Mutating a nanobody against PTS Man IIA

The target is PTS Man IIA from Lactobacillus: MYNIVIASHGPFAEAMKNSVKLFFPDERKITTVSIGEKGLTSFQTDLDKIFNSIEGQSTLFLVDLSYGTPFNEIAKRIFLVKNDSDIIAGANMPTLIEAINMRNQGYSLQEVIPRLMNISKLQTYSEKLKKIQNNPEDE

The starting nanobody, numbered sequentially along its chain: EVQLVESGGGLVQAGESLRLSCAASGSTFGIFIMGWYRQPPGKQREGVAAIIVNGVIFYAESVKGRFAISKANAKNTVYLQMNSLRPEDTAVYYCKVNRRARSYWGQGTQVTVSS

This is the structural model for those sequences.
């Protein structure tokens, strides 16, 4: 059973956690951390506390951007610890919902990552219409 | 599975340079950070330098300004240029990568710096 940590610039992480309660009222162990006006040092301190609390446990990190401070500070800490962990950047509500669903079904982090990479993709309505009009087995 | 092969270690005198390389092969898509640890004699492994998939670089304070990490993306190869070597840099140097919720280690290469 893997931990879920959401990290972001500003309040996006907390908003995602709060929004997902509409689908999972009995909140699963989901931790949030944000960099804001308190700056890098405060974020680093909060992140260090999180890494201490998850020592020895598999953790999925969901971050807003692939080039921001949350991503970089987490990747560095993953490199420096023994835990099996991964980061998904550009995380969205479908990603978070599926991560919770698969965790509740008992899937391992290694099994979940490929699924989340696929489900996080944006789709246009026109692309969806093409799939419906084409033979579904062509997927 | 990722396989890591380090090379470039050896015996040098203080003040000299060495360049380590680490080639990653196998299932390398999804590597998000690559770098080096070292284990000095009788001490625990410690992080030395790493490069994140987006190009951001981290160094341990003890090697800043002397060591330089770089990456050849087309070859999934990471390099560690070690300049102005000191006897305290003597260690087994290990390549490490993180990919898709797992970490992988190389076998290590010995660097010995004599005074």
């Amino acid at each position: 059973m893997y931990n879920i940590v959401i990290a972001s610039h500003g309040p996006f992480a907390e908003a995602m956690k709060n929004s997902v309660k509409l689908f999972f009222p009995d909140e699963r162990k989901i931790t949030t951390v944000s960099i804001g006006e308190k700056g890098l040092t405060s974020f680093q301190t909060d992140l260090d506390k999180i890494f201490n609390s998850i020592e020895g446990q598999s953790t999925l990190f969901l971050v807003d951007l692939s080039y921001g401070t949350p991503f970089n500070e987490i990747a560095k800490r993953i490199f420096l610890v023994k835990n099996d962990s991964d980061i998904i950047a550009g995380a969205n509500m479908p990603t978070l919902i599926e991560a919770i669903n698969m965790r509740n079904q008992g899937y391992s982090l290694q099994e979940v990552i490929p699924r989340l990479m696929n489900i996080s993709k944006l789709q246009t309505y026109s692309e969806k219409l093409k799939k419906i009009q084409n033979n579904p087995e062509d997927e | 599975e990722v396989q890591l092969v380090e090379s470039g270690g050896g015996l040098v005198q203080a003040g000299e340079s060495l360049r380590l390389s680490c080639a990653a092969s196998g299932s390398t898509f999804g590597i998000f950070i690559m770098g080096w640890y070292r284990q000095p004699p009788g001490k625990q492994r410690e992080g030395v330098a790493a490069i994140i998939v987006n190009g951001v670089i981290f160094y341990a304070e003890s090697v800043k300004g002397r060591f330089a990490i770089s990456k050849a993306n087309a070859k999934n190869t990471v390099y560690l240029q070690m300049n102005s070597l000191r006897p305290e840099d003597t260690a087994v140097y290990y390549c490490k990568v993180n990919r898709r919720a797992r970490s992988y280690w190389g076998q290590g290469t010995q660097v010995t710096v004599s005074s």

All structures and binding outcomes here are computed predictions, not measurements.

Problem: Phenylalanine 58 to tyrosine in the binder's CDR2, with arginine 100 to tyrosine in CDR3: good idea or bad idea for binding?

Solution: Bad idea; predicted binding drops. Tyr58 still rests on target Lys76 and adds a hydrogen bond to Asn72's backbone. However, Tyr100 loses the arginine's backbone hydrogen bond to target Asp86 and its packing on Ile113, which may outweigh that gain. The starting design remains the running best.

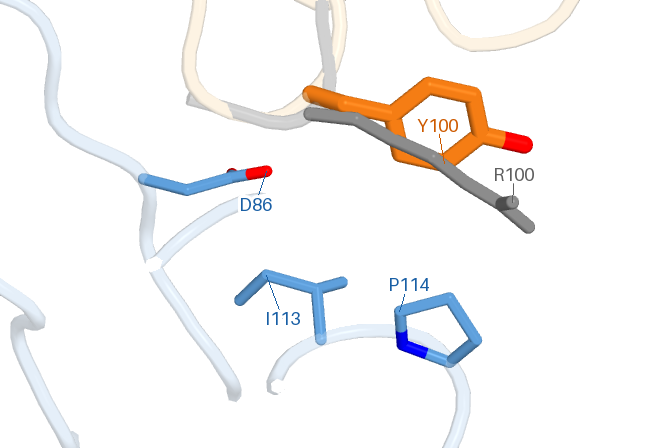
Arginine 100 to tyrosine near target Asp86 and Ile113, with the old side chain gray, the new one orange and target residues blue. In every panel, a dashed line is a polar contact in that particular model; some don't hold up in repeat predictions, and the text doesn't count them.

Problem: How would glycine 35 to valine in CDR1, with valine 56 to arginine in CDR2, change engagement with the target?

Solution: Predicted engagement weakens sharply, and no reliable pose emerges. Gly35 grazes target Phe79 and Val56 lies against target Asn72, so larger side chains may crowd either spot. Neither mutation is kept.

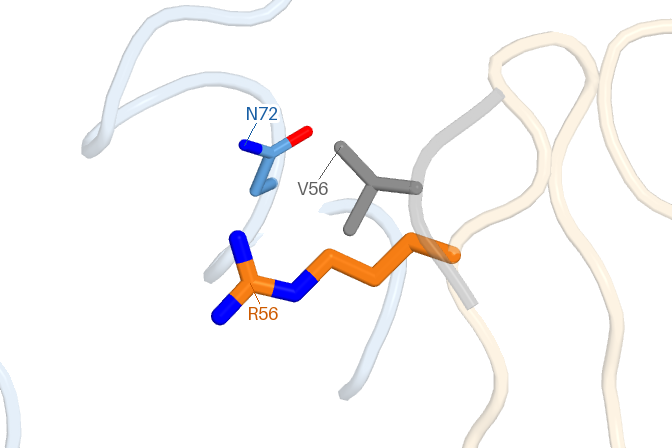
Valine 56 to arginine beside target Asn72.

Problem: Does arginine 100 to glycine, with serine 103 to valine, both in CDR3, leave binding intact?

Solution: No, predicted binding falls steeply, with no dependable placement on the target. Ser103 has no stable contact to lose, whereas Arg100 holds target Asp86 and Ile113. Glycine can still form backbone hydrogen bonds, but may leave the loop too loose. The running best stands.

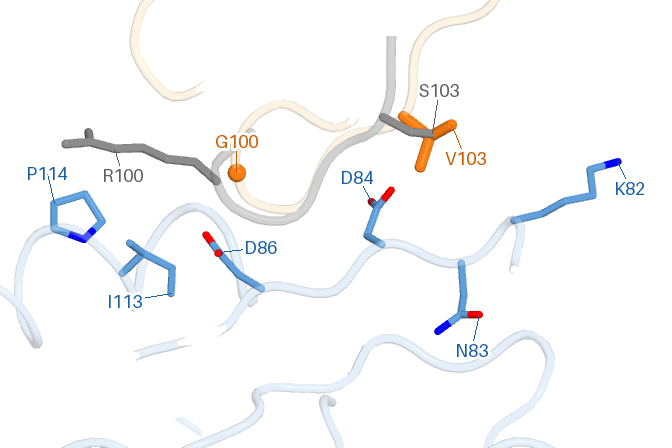
Arginine 100 to glycine and serine 103 to valine near target Asp84, Asp86 and Ile113.

Problem: Is glycine 35 to serine, with isoleucine 52 to proline in CDR2, a good idea?

Solution: A bad one; expected binding collapses and the pose is uncertain. Ile52 covers Phe71, Asn72 and Ala75 on a target helix. Proline may distort that stretch of the binder, and Ser35 may crowd target Phe79. Both are dropped.

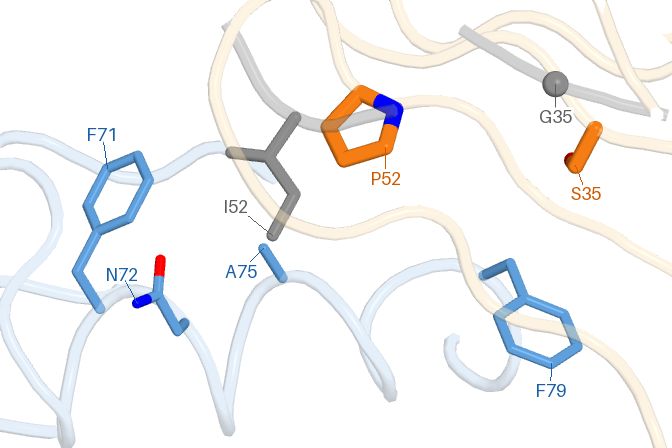
Isoleucine 52 to proline and glycine 35 to serine near target Phe71, Ala75 and Phe79.

Problem: What do isoleucine 52 to leucine and arginine 99 to glycine in CDR3 do to engagement?

Solution: They greatly strengthen predicted engagement. Leu52 keeps target Phe71, Asn72 and Ala75, and Gly99, like the arginine, only brushes target Asp86. Binder Phe32 gains packing on target Ala75, and binder Asn98 on target Ile78. Leucine's shape or glycine's backbone freedom may let the loops settle closer. This variant becomes the running best.

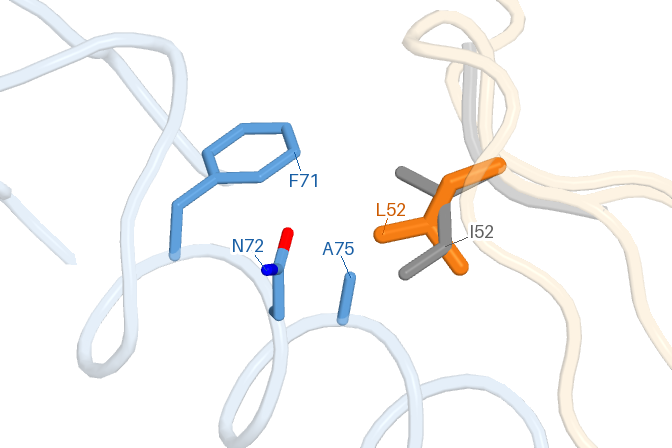
Isoleucine 52 to leucine against target Phe71, Asn72 and Ala75.

Problem: Does binding survive isoleucine 33 to valine in CDR1, with arginine 100 to glycine?

Solution: No, modelled binding is badly impaired. The shorter Val33 still meets target Phe79, but Gly100 lacks the backbone hydrogen bond to target Asp86. CDR2 also loses contacts with target Phe71 and Asn72, suggesting a wider loosening. The running best is unchanged.

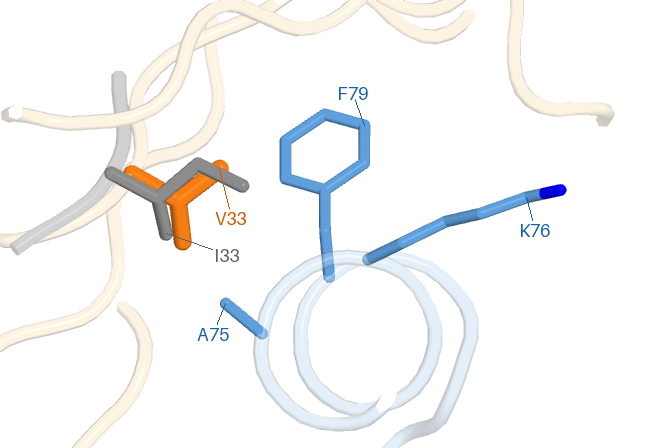
Isoleucine 33 to valine near target Ala75, Lys76 and Phe79.

Problem: Leucine 52 to glutamine, with glycine 99 to serine: good idea or bad?

Solution: Bad; predicted affinity plunges. Gln52 hydrogen-bonds to target Asn72's backbone but gives up Phe71, whose ring probably prefers a nonpolar neighbor. Ser99 makes no lasting contact, and binder Phe32 comes off target Ala75, Asp86 and Ile87. The variant is discarded.

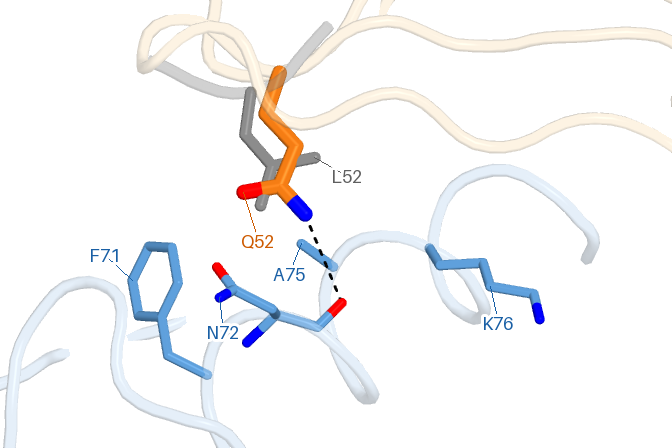
Leucine 52 to glutamine beside target Phe71, Asn72 and Ala75.

Problem: How does engagement respond to isoleucine 57 to threonine in CDR2, with serine 103 to alanine?

Solution: It strengthens in the prediction, though the contacts do not explain why. Position 57 has no consistent contact before or after, Ala103 loses the serine's faint touch on target Asp84, and binder Arg102 stops packing on target Gln110. Both mutations join the running best.

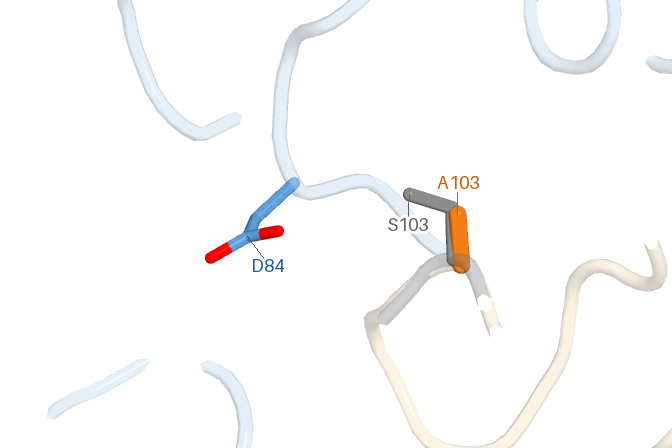
Serine 103 to alanine near target Asp84.

Problem: Does alanine 101 to threonine, with arginine 102 to serine, preserve binding through CDR3?

Solution: No, computed binding suffers heavily, leaving no trustworthy pose. Arg102 only skims the target, but Ala101 hydrogen-bonds through its backbone to target Asp86 and Gln110 and nestles against Leu109. A branched threonine may not fit there. Neither mutation carries forward.

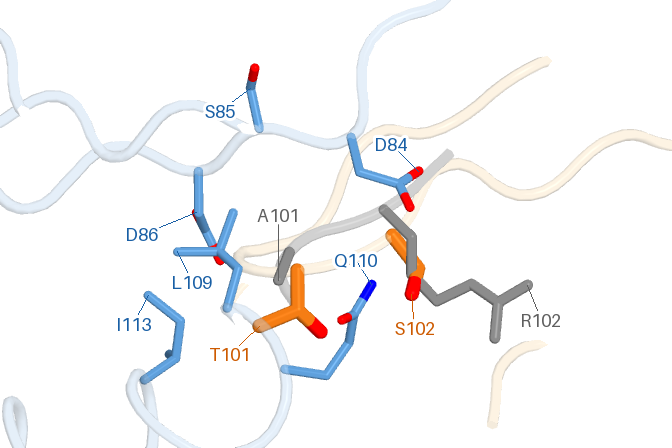
Alanine 101 to threonine and arginine 102 to serine, laid onto the earlier design's pose near target Asp86, Leu109 and Gln110.

Problem: Is phenylalanine 29 to serine in CDR1, with phenylalanine 58 to tryptophan, good or bad for binding?

Solution: Good; predicted affinity rises. Neither residue at 29 holds a target contact. Trp58 keeps target Lys76 and trades Asn72 for Leu80, so its larger ring reaches a hydrophobic partner, a plausible source of the gain. This variant is now the running best.

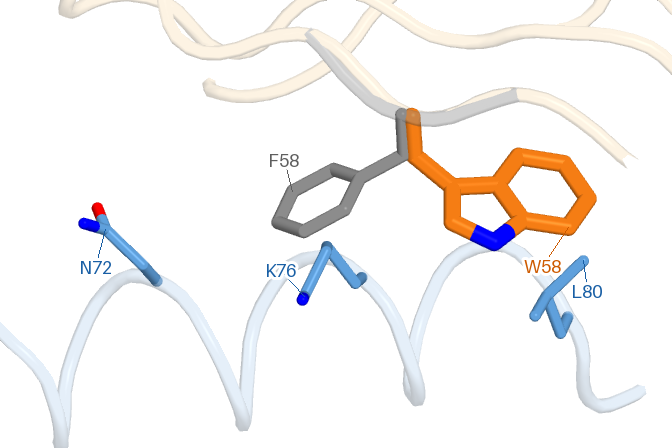
Phenylalanine 58 to tryptophan near target Asn72, Lys76 and Leu80.

Problem: How would isoleucine 33 to leucine, with valine 56 to threonine, alter engagement?

Solution: It weakens predicted engagement considerably. Leu33 adds target Ile78 to Phe79, but the more polar Thr56 hardly reaches target Asn72. Despite gains elsewhere, binder Phe32 loses target Ala75, Asp86 and Ile87, perhaps displaced by its reshaped neighbor. The running best holds.

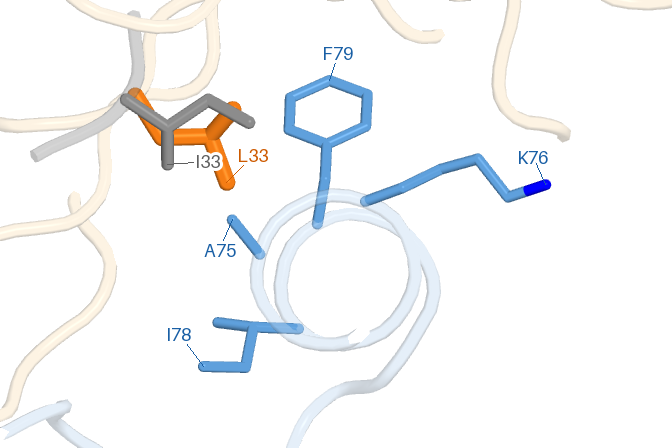
Isoleucine 33 to leucine beside target Ile78 and Phe79.

Problem: Does alanine 50 to leucine in CDR2, with tryptophan 58 to threonine, leave binding intact?

Solution: No, expected binding is much poorer. Leu50 reaches target Lys76 as well as Phe79, but little Thr58 loses target Leu80 and only grazes Lys76. Binder Leu52 and Val53 also leave target Phe71. Added bulk at 50 may push CDR2 aside, while 58 covers too little. Both are set aside.

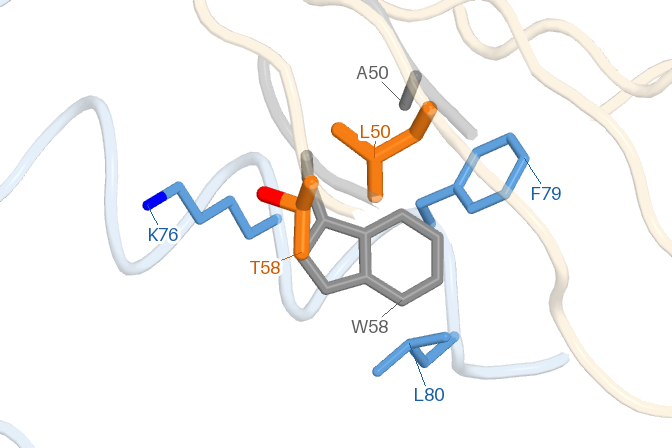
Alanine 50 to leucine and tryptophan 58 to threonine near target Lys76, Phe79 and Leu80.

Problem: Isoleucine 33 to threonine, with asparagine 54 to aspartate in CDR2: good idea or bad?

Solution: Bad; modelled binding drops a long way. Thr33 still meets target Phe79, with less nonpolar surface. Asp54 keeps the hydrogen bond to target Asn72, but both it and binder Leu52 lose target Phe71. Polarity and charge probably sit poorly beside these rings. The running best stays.

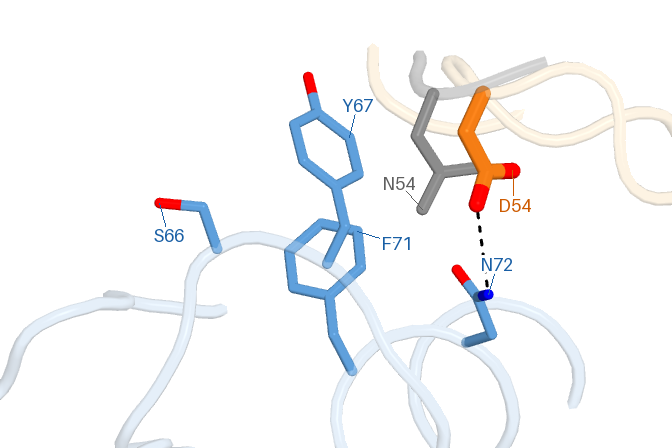
Asparagine 54 to aspartate near target Phe71 and Asn72.

Problem: What happens to engagement with phenylalanine 32 to isoleucine in CDR1 and valine 56 to leucine?

Solution: It weakens in the model. Leu56 packs on target Asn72 as valine does. Ile32 keeps target Ala75, Asp86 and Ile87 but misses Ile78, perhaps lacking the ring's reach. Binder Arg100's hydrogen bond to target Asp86 also goes, as does packing on target Phe71. Neither mutation is adopted.

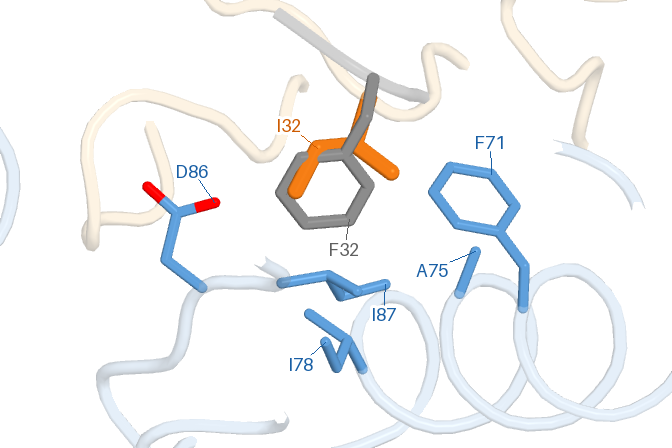
Phenylalanine 32 to isoleucine among target Ala75, Ile78, Asp86 and Ile87.

Problem: Does binding withstand asparagine 98 to aspartate and alanine 101 to glycine in CDR3?

Solution: No, predicted binding deteriorates severely, and no pose is convincing. Aspartate would put a charge against target Ile78, where Asn98 packs, and glycine removes the methyl group beside target Leu109 and Gln110. Either could unseat the loop. The running best remains.

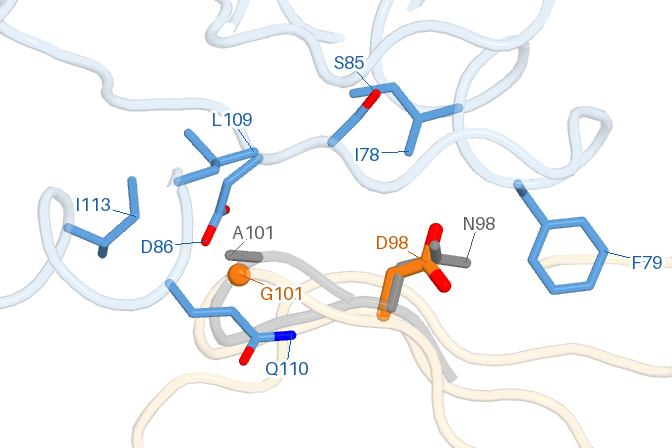
Alanine 101 to glycine and asparagine 98 to aspartate, laid onto the earlier design's pose near target Ile78, Asp86 and Leu109.

Problem: Are phenylalanine 32 to tyrosine and asparagine 54 to tyrosine a good idea?

Solution: A bad one; computed affinity falls sharply. Tyr32 retains target Ala75 and Ile87 but loses Ile78 and Asp86, suggesting little room for a hydroxyl. Tyr54 rests on target Ser66, giving up Phe71 and the hydrogen bond to Asn72. Both are dropped.

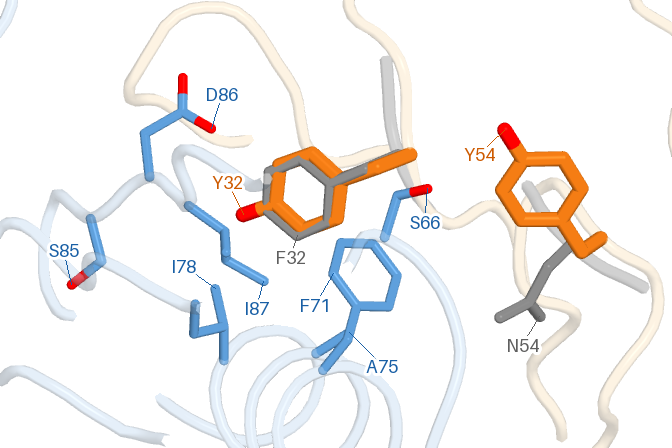
Phenylalanine 32 to tyrosine and asparagine 54 to tyrosine near target Ser66, Phe71, Ile78 and Ile87.

Problem: How would glycine 99 to asparagine, with alanine 101 to serine, change engagement?

Solution: Predicted engagement becomes much weaker. Asn99 finds no steady partner. Ser101 hydrogen-bonds to target Gln110 and Ser85's backbone, replacing alanine's hold on Asp86 and Leu109. The pose shifts, and binder Phe32 loses target Ala75, Ile78 and Asp86, which the new bonds apparently cannot offset. The variant is not kept.

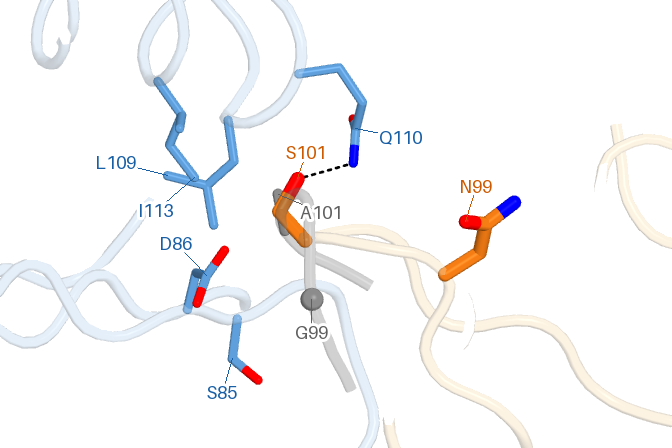
Alanine 101 to serine and glycine 99 to asparagine near target Ser85, Asp86 and Gln110.

The best design carries Ser29, Leu52, Thr57, Trp58, Gly99 and Ala103. It has a confidently modelled interface and is predicted to bind far better than the start: EVQLVESGGGLVQAGESLRLSCAASGSTSGIFIMGWYRQPPGKQREGVAAILVNGVTWYAESVKGRFAISKANAKNTVYLQMNSLRPEDTAVYYCKVNGRARAYWGQGTQVTVSS

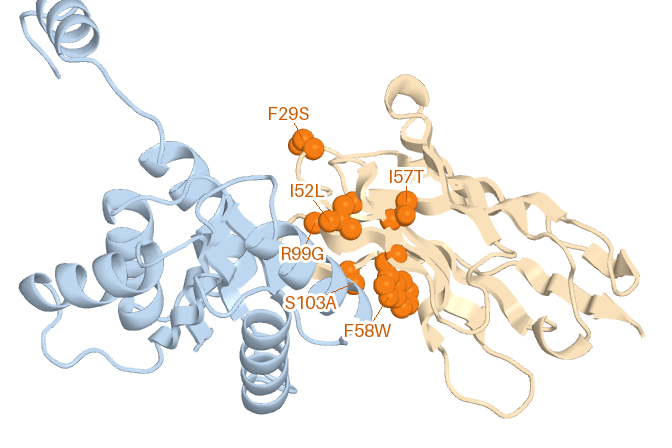
The final complex, with the target pale blue, the binder pale orange and side chains that differ from the start as orange spheres.

Because mutations come in pairs, individual preferences are inferences. The predictions favor enclosing target Phe79 with binder Ile33, a small Ala50, and Tyr37 and Lys96, which both hydrogen-bond to its backbone. Along the same target helix, they favor nonpolar Leu52 and Val53 on Phe71, neutral Asn54 and compact Val56 on Asn72, and a large Trp58 ring on Lys76 and Leu80. Binder Phe32 bridges this helix and target Asp86 and Ile87. In CDR3, they favor neutral Asn98 on target Ile78, glycine at 99, and Arg100 and Ala101 with their backbones bonded to target Asp86.

The predictions discourage enlarging binder Gly35 or Ala50, placing polar or charged replacements against the target's hydrophobic residues, replacing Arg100 or Ala101, and trading nonpolar packing for extra hydrogen bonds.